Editing a minibinder against a cell wall binding repeat

The target is putative cell wall binding repeat 2 from Asaccharospora irregularis.

Target sequence: MTNAYFIGGQNAISDKVISDIDKITTEDVTKNRVAGKDRADTNAKVIARFYPDANLNSVLVAKSDVLVDALTAGPLASKLQSPVVLMGSNGLSQEQSASLSGKKSPKVYQIGGGINFKSVDKLVDTLK

Starting binder: DELLEILNEIVKIIKEDKNSKSEGTVTLIEPSPDGYIHRFTYNIYLDDDDDVVVKLYPSTYKLN

The two are predicted to dock like this:
Amino acid sequence: MTNAYFIGGQNAISDKVISDIDKITTEDVTKNRVAGKDRADTNAKVIARFYPDANLNSVLVAKSDVLVDALTAGPLASKLQSPVVLMGSNGLSQEQSASLSGKKSPKVYQIGGGINFKSVDKLVDTLK
Amino acid sequence: DELLEILNEIVKIIKEDKNSKSEGTVTLIEPSPDGYIHRFTYNIYLDDDDDVVVKLYPSTYKLN
Repeated sequence: MTNAYFIGGQNAISDKVISDIDKITTEDVTKNRVAGKDRADTNAKVIARFYPDANLNSVLVAKSDVLVDALTAGPLASKLQSPVVLMGSNGLSQEQSASLSGKKSPKVYQIGGGINFKSVDKLVDTLK
Repeated sequence: DELLEILNEIVKIIKEDKNSKSEGTVTLIEPSPDGYIHRFTYNIYLDDDDDVVVKLYPSTYKLN
């Protein structure tokens, strides 16, 4: 195992787990945690860390509070090399909006239902 | 094709789910140069013979 990244805070993935994995990787992974103060902030940091380009091929949107939809979007993000935006019931946080600021995408894929249409439309408008 | 990748992943998850009534949904949203937005909602499920069924529900509107 050459390298690894860890998404989530101490409660999701402990420092002990990261330390144990570092023992079997060739690269130092102890600084490869990506975590924010909440789920929306963690999502913003993932986007900023792994999708720095301004021109995106697509963006995936999934409902933040439905774990099954978020789990479906993860493998797709990898295959499409496209960020997942986790949409909360009140729309995007300021941090999420900042992570997408200045980015453009010709396509948005909404994974699953139950997502506020106005919030998705606002996201689409900012990415066009 | 990105849409095909998405549909295949949804089918894979549906087949792995023990719930025989599982279905997936993906909506492609494409703004066009004339200011309209095209939405293509794909509803995916397995029929009684485990054959993939895809139903398409198109819609077009102008973003306010």

All structures and outcomes here come from computation, and none has been measured in an experiment.

1. The first trial, P31I in the binder's first strand, leaves predicted affinity about the same. Pro31 rests against the target's Val124 and Lys128. Isoleucine keeps those contacts and, having the amide hydrogen that proline lacks, adds a backbone hydrogen bond to the target's Pro106. That bond brings no clear benefit here, so the starting design remains the template, the best design so far, on which the next edits are made.

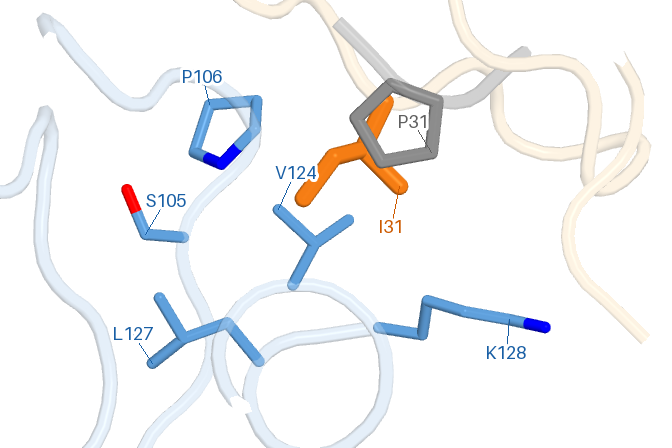
P31I near the target's Pro106, Val124 and Lys128, with the old side chain in gray, the new one in orange and target residues in blue. These views use one predicted model apiece and draw its polar contacts as dashes; only those that persist from model to model count as bonds in the text.

2. I6V, in the binder's helix, gives a predicted gain and becomes the template. Isoleucine and valine both lie against the target's Leu76, Leu80 and Tyr109. With the partners unchanged, the contacts offer no clear explanation, though a side chain one carbon smaller may fit this hydrophobic patch more comfortably.

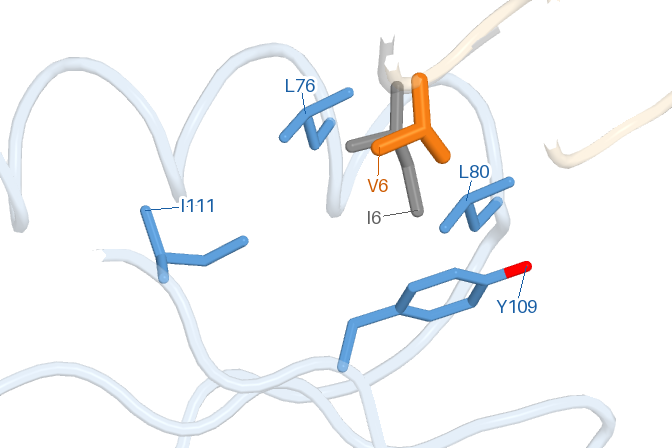
I6V beside the target's Leu76, Leu80 and Tyr109.

3. T27I, P33K, I44V and P58S together cause a large predicted loss, and the template stays. The variant cannot be placed on the target with any confidence. Of the original residues, only the binder's Thr27 has a steady contact, a backbone hydrogen bond to the target's Gln110. The other edits might disturb the binder's own fold, but we cannot single out a cause.

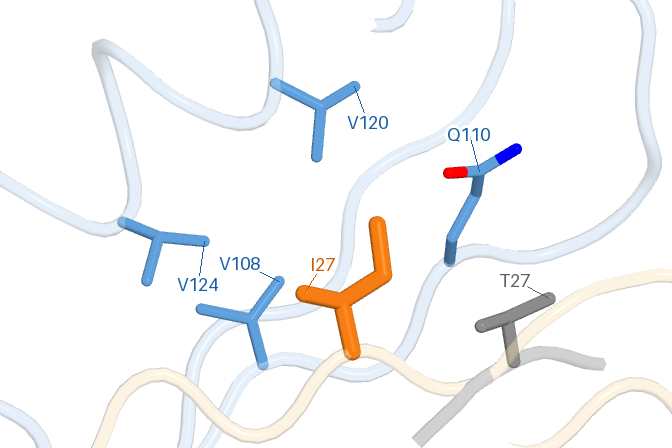
T27I near the target's Val108 and Gln110, with the variant laid onto the template's pose.

4. With I10L, I13N and L28F, predicted affinity is much lower, and the edits are dropped. In the binder's helix, position 10 only grazes the target's Thr72 before and after, while Asn13 gives up most of isoleucine's contact with that residue. In the strand, Phe28 meets the target's Lys107 and Tyr109 as leucine does. The weakened helix contact or the bulkier ring could be responsible.

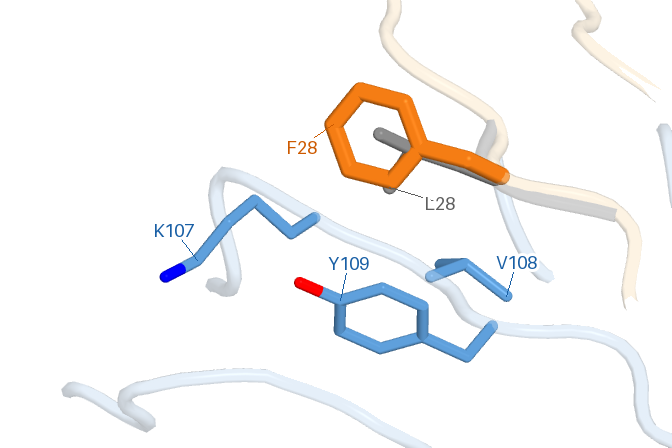
L28F beside the target's Lys107 and Tyr109.

5. L3I, E5L, I13T and S22G produce a predicted gain, and all enter the template. The binder's Thr13 replaces a nonpolar contact with a hydrogen bond to the target's Thr72, a natural pairing of hydroxyl side chains. Leu5 leans on the target's Lys79, where glutamate had no steady partner. Binder position 3 still just brushes the target's Tyr109, and loop position 22 makes no lasting contact. Either new interaction may help, but neither is tested alone.

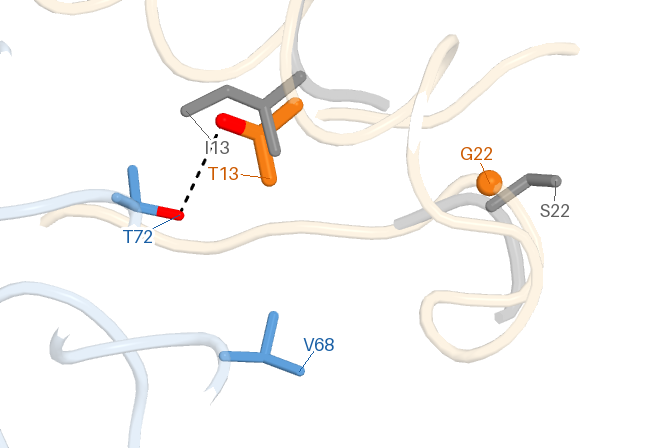
I13T and S22G, shown with the target's Val68 and Thr72.

6. The single edit I29L brings a large predicted loss and is discarded. The binder's Ile29 forms a backbone hydrogen bond with the target's Val108, and its side chain lies against Val108 and Val124. Leucine touches more of the target, but the pose shifts and its backbone bonds to Pro106 instead. The binder's Thr25 and Thr27 lose their backbone bonds to the target's Gly112 and Gln110, with the binder's Glu23 taking over at Gly112. Isoleucine, branched close to the backbone and well suited to strands, probably holds the two strands in register.

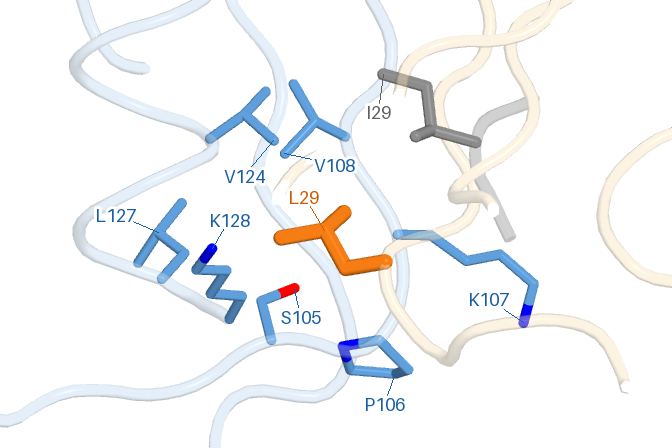
I29L among the target's Pro106, Val108, Val124 and Leu127, with the old binder laid onto the new pose.

7. Predicted affinity is higher with I10V, S20T and P31I, and this variant becomes the template. Ile31 again adds its backbone bond to the target's Pro106. In a binder loop, Thr20 reaches the target's Val68, plausibly through the methyl group that serine lacks, while Val10 remains at the fringe of the target's Thr72. The binder's Ile37 also picks up the target's Val124. Since P31I alone was neutral in trial 1, the gain may come from its companions or from the combination.

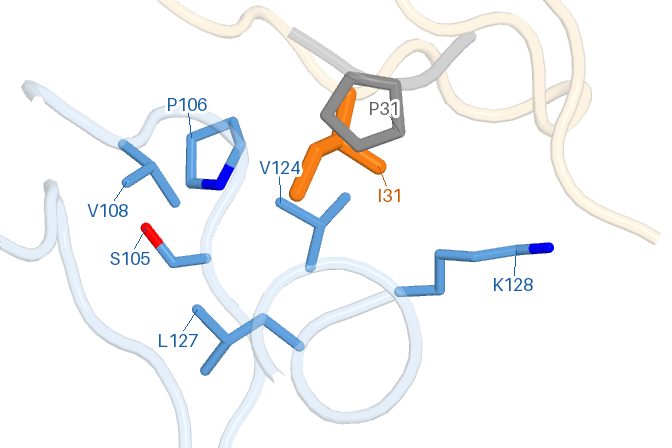
P31I beside the target's Pro106, Val124 and Lys128.

8. E2D makes no appreciable difference to predicted affinity, so the template keeps glutamate. At the start of the binder's helix, Glu2 forms a salt bridge with the target's Lys107, hydrogen-bonds to Tyr109, and touches both Tyr109 and Leu80. The shorter aspartate retains only Leu80. These polar links look valuable, yet they appear to contribute little.

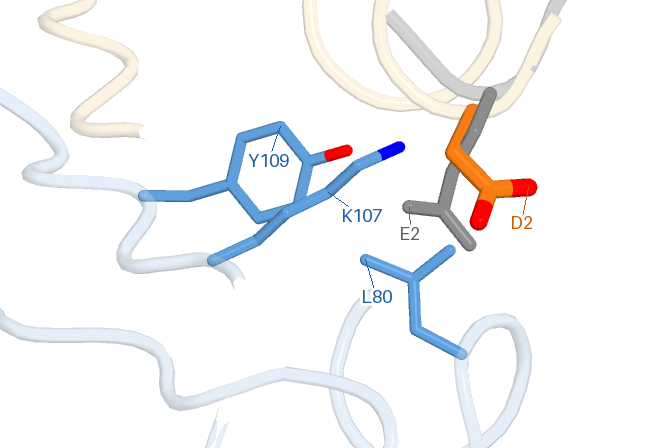
E2D with the target's Leu80, Lys107 and Tyr109.

9. A large predicted loss follows V6I, I14L, T20S and T25V, and none is kept. The binder's Ile6 touches the target's Leu80 in addition to Leu76 and Tyr109, while Ser20 lets go of the target's Val68. Val25 preserves threonine's backbone bond to the target's Gly112, and binder position 14 has no steady partner either way. Undoing two edits from earlier gains may account for part of the drop.

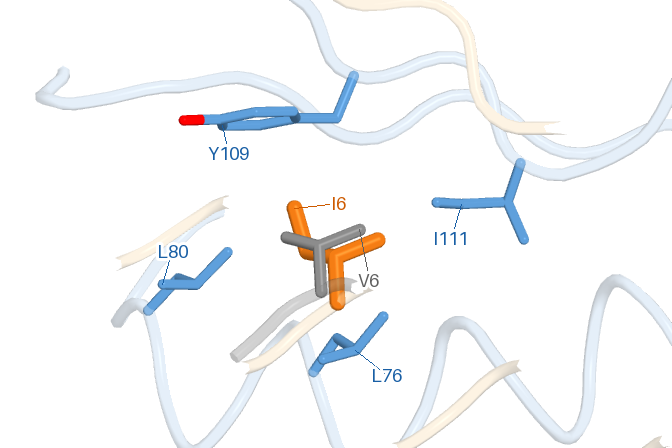
V6I against the target's Leu76, Leu80 and Tyr109.

10. The pair V6I and I31P lowers predicted affinity, leaving the template as it is. Ile6 again adds contact with the target's Leu80. Pro31 cannot donate the backbone bond to the target's Pro106, and the binder's Ile37 and Leu63 come away from the target's Val124. The result agrees with trial 2 in favoring valine at position 6, so we cannot tell how much the proline costs.

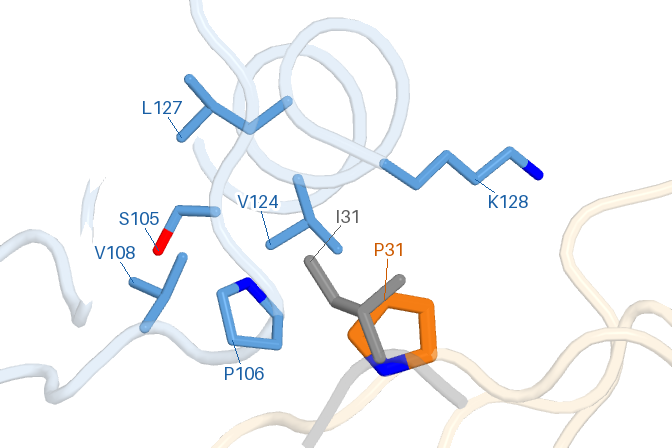
I31P near the target's Pro106, Val124 and Lys128.

11. E2Y, I3K, E9K and T25S leave predicted affinity essentially level and are not carried forward. The binder's Tyr2 keeps only the target's Leu80, and Lys3 loosens the contact with the target's Tyr109. Ser25 retains the backbone bond to the target's Gly112 and adds a hydrogen bond to the backbone of Gly113. Lys9 gives up glutamate's salt bridge to the target's Lys79 but still lies along Thr72, Pro75 and Leu76. Unless the other edits compensate, reach may matter more than charge at position 9.

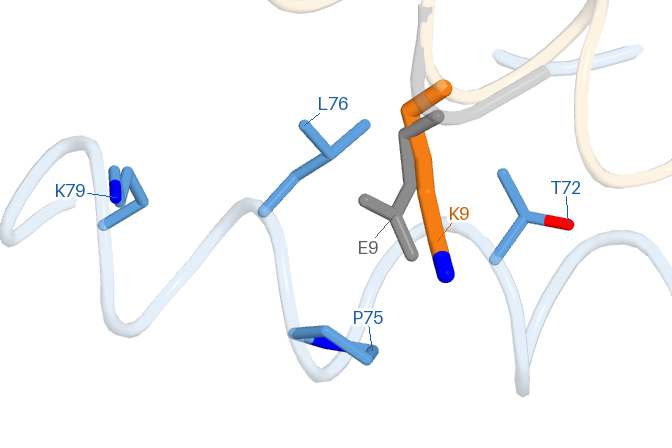
E9K alongside the target's Thr72, Pro75, Leu76 and Lys79.

12. L28G on its own gives a predicted loss and is set aside. The binder's Leu28 covers the target's Lys107 and Tyr109, whereas glycine only skims Val108 and Tyr109. The binder's Glu2 also stops resting against that tyrosine. Removing the side chain probably uncovers a nonpolar surface, and glycine may make the strand too flexible as well.

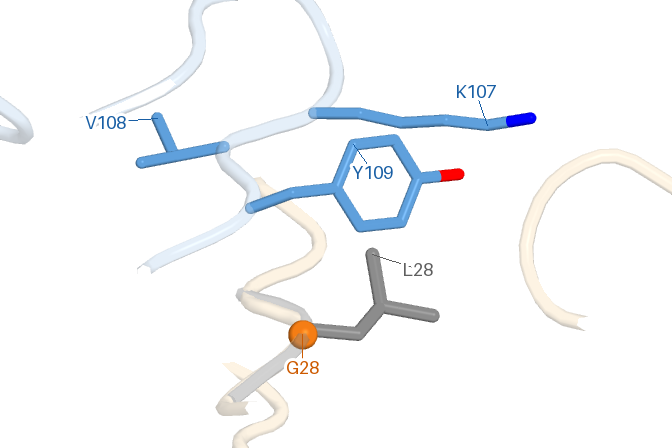
L28G opposite the target's Lys107, Val108 and Tyr109.

13. Predicted affinity falls sharply with E9D, D17L, I37A and R39Q, so the template is unchanged. The binder's Asp9 keeps the salt bridge to the target's Lys79 but no longer reaches Thr72 or Pro75. Leu17 touches the target's Val68 as aspartate does. In the binder's second strand, Ala37 loses the target's Val124, and Gln39 loses arginine's contact with the target's Phe117 and its salt bridge to Asp121. The damage may be spread over several of these shortened side chains.

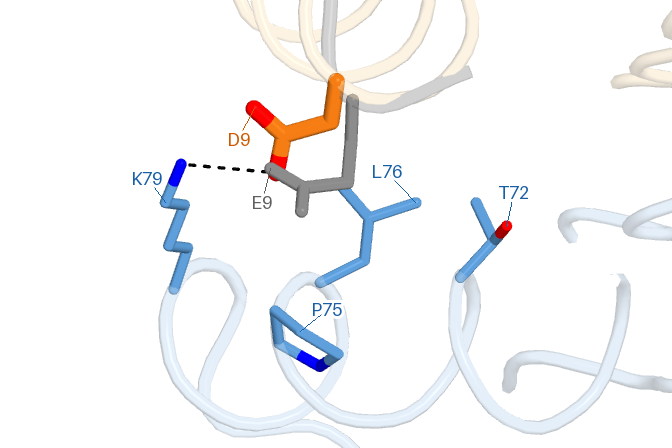
E9D with the target's Thr72, Pro75, Leu76 and Lys79.

14. E9A, K12P and R39K result in a large predicted loss and are not adopted. The binder's Ala9 retains only the target's Leu76. Lys39 preserves the salt bridge to the target's Asp121 but not the contact with Phe117. Binder position 12 has no steady target contact before or after, yet a proline there is likely to disrupt the helix, which could add to the cost of trimming position 9.

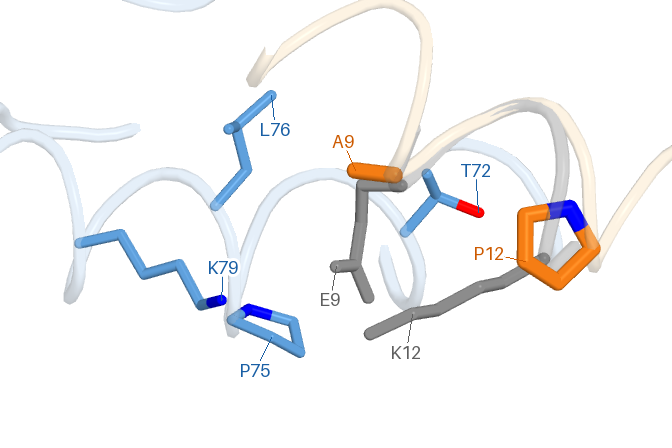
E9A and K12P, shown with the target's Thr72, Pro75, Leu76 and Lys79.

15. For T13Q, L28I and I31L, predicted affinity is far lower, and the template stands. The binder's Gln13 trades the hydrogen bond to the target's Thr72 for contact with Val68. Ile28 keeps leucine's partners, and Leu31 keeps its backbone bond while extending to the target's Lys107 and Leu127. The missing hydrogen bond or altered branching in the strand may be responsible. As in trial 6, touching more residues does not ensure a better prediction.

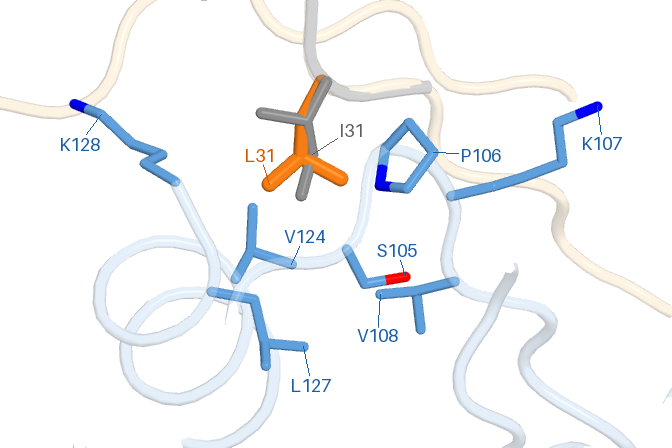
I31L among the target's Pro106, Lys107, Val124, Leu127 and Lys128.

16. E2D, V26I, L28M and R39H yield a predicted loss, and we keep the template. The binder's Asp2 sheds the same contacts as in trial 8, where that cost nothing evident. Ile26 still meets the target's Ile111, and Met28 still meets Lys107 and Tyr109, but His39 loses both Phe117 and Asp121 on the target. Suspicion therefore falls on positions 26, 28 and 39.

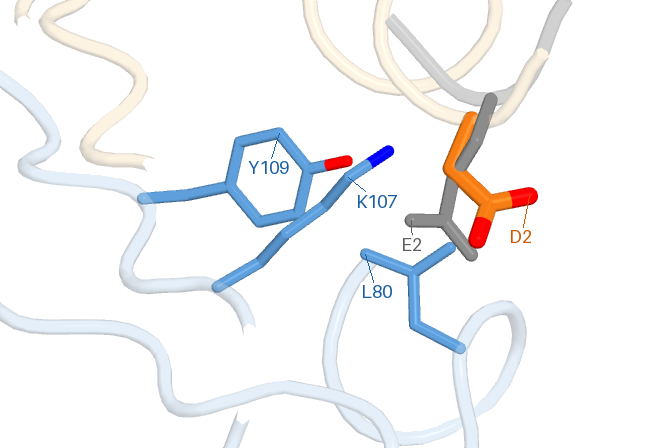
E2D near the target's Leu80, Lys107 and Tyr109.

17. V11I in the binder's helix and Y45R in its second strand deliver a predicted gain, making this the new template. Neither position has a steady target contact before or after. Elsewhere, the binder's Tyr61 settles against the target's Asp121, while the binder's Arg39 loses its salt bridge to that residue. The contacts do not explain the gain, which might arise within the binder's own fold.

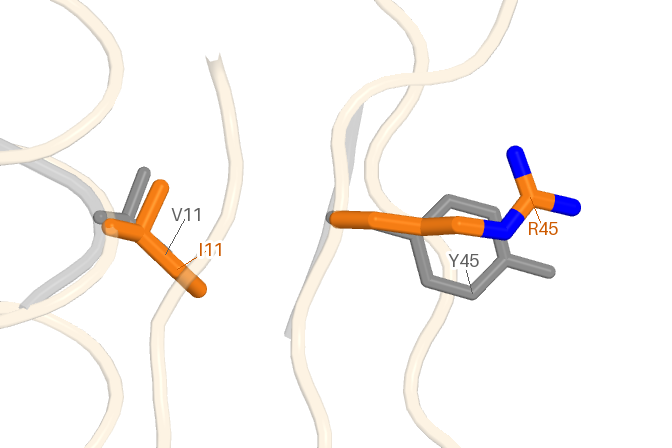
V11I and Y45R, with no target residue close enough to be drawn.

18. I3T, E9N, V26A and L63D lead to a large predicted loss and are left behind. The binder's Thr3 weakens the contact with the target's Tyr109, Asn9 keeps only the target's Leu76, and position 26 stays marginal to the target's Gln110. In the binder's tail, Leu63 lies across the target's Asp121, Val124 and Asp125. Aspartate there gains a salt bridge to the target's Lys128, but gives up that packing and brings a negative charge close to Asp125, probably a poor exchange.

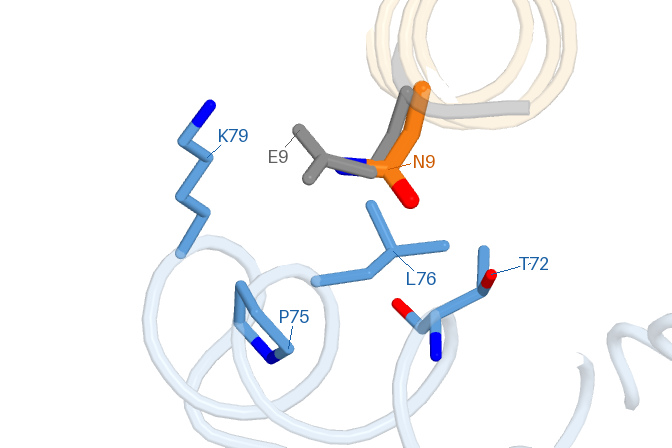
E9N beside the target's Thr72, Pro75, Leu76 and Lys79.

The best design overall is the template from trial 17, carrying L3I, E5L, I6V, I10V, V11I, I13T, S20T, S22G, P31I and Y45R. Its predicted affinity is much higher than that of the starting design, and its interface is modelled with confidence.

Final binder: DEILLVLNEVIKTIKEDKNTKGEGTVTLIEISPDGYIHRFTYNIRLDDDDDVVVKLYPSTYKLN

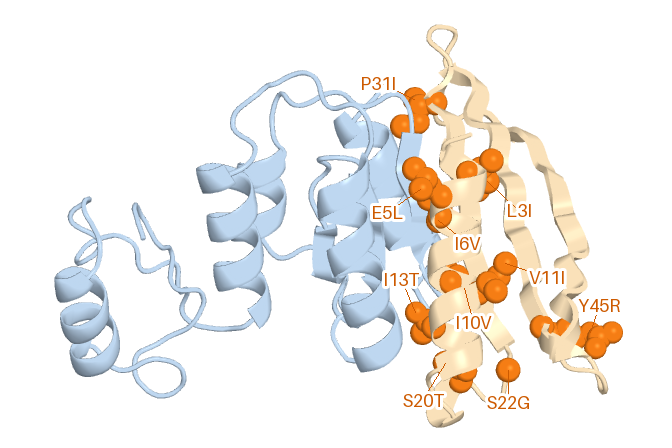
The final complex, with the target in pale blue, the binder in pale orange and side chains that differ from the start as orange spheres.

So what does this target want? The predictions favor a binder strand whose positions 25, 27, 29 and 31 form backbone bonds with the target's Gly112, Gln110, Val108 and Pro106. Single edits support isoleucine over leucine at 29 and leucine over glycine at 28, where it covers the target's Lys107 and Tyr109. Isoleucine at 31 fits the pairing, although it brings no predicted gain alone.

In the binder's helix, the predictions favor valine at 6, against the target's Leu76 and Tyr109. With less certainty, since the edits come in groups, they favor a long side chain at 9 and threonine at 13 to bond with the target's Thr72. The same caution applies to the binder's Thr20 at the target's Val68, and to its hydrophobic Ile37 and Leu63 at the target's Val124. The salt bridges from binder positions 2, 9 and 39 each appear dispensable.

The predictions argue against shifting the strand's register or stripping position 28 of its side chain and, more tentatively, against shortening position 9, placing proline within the helix, or putting an acidic residue beside the target's Asp125.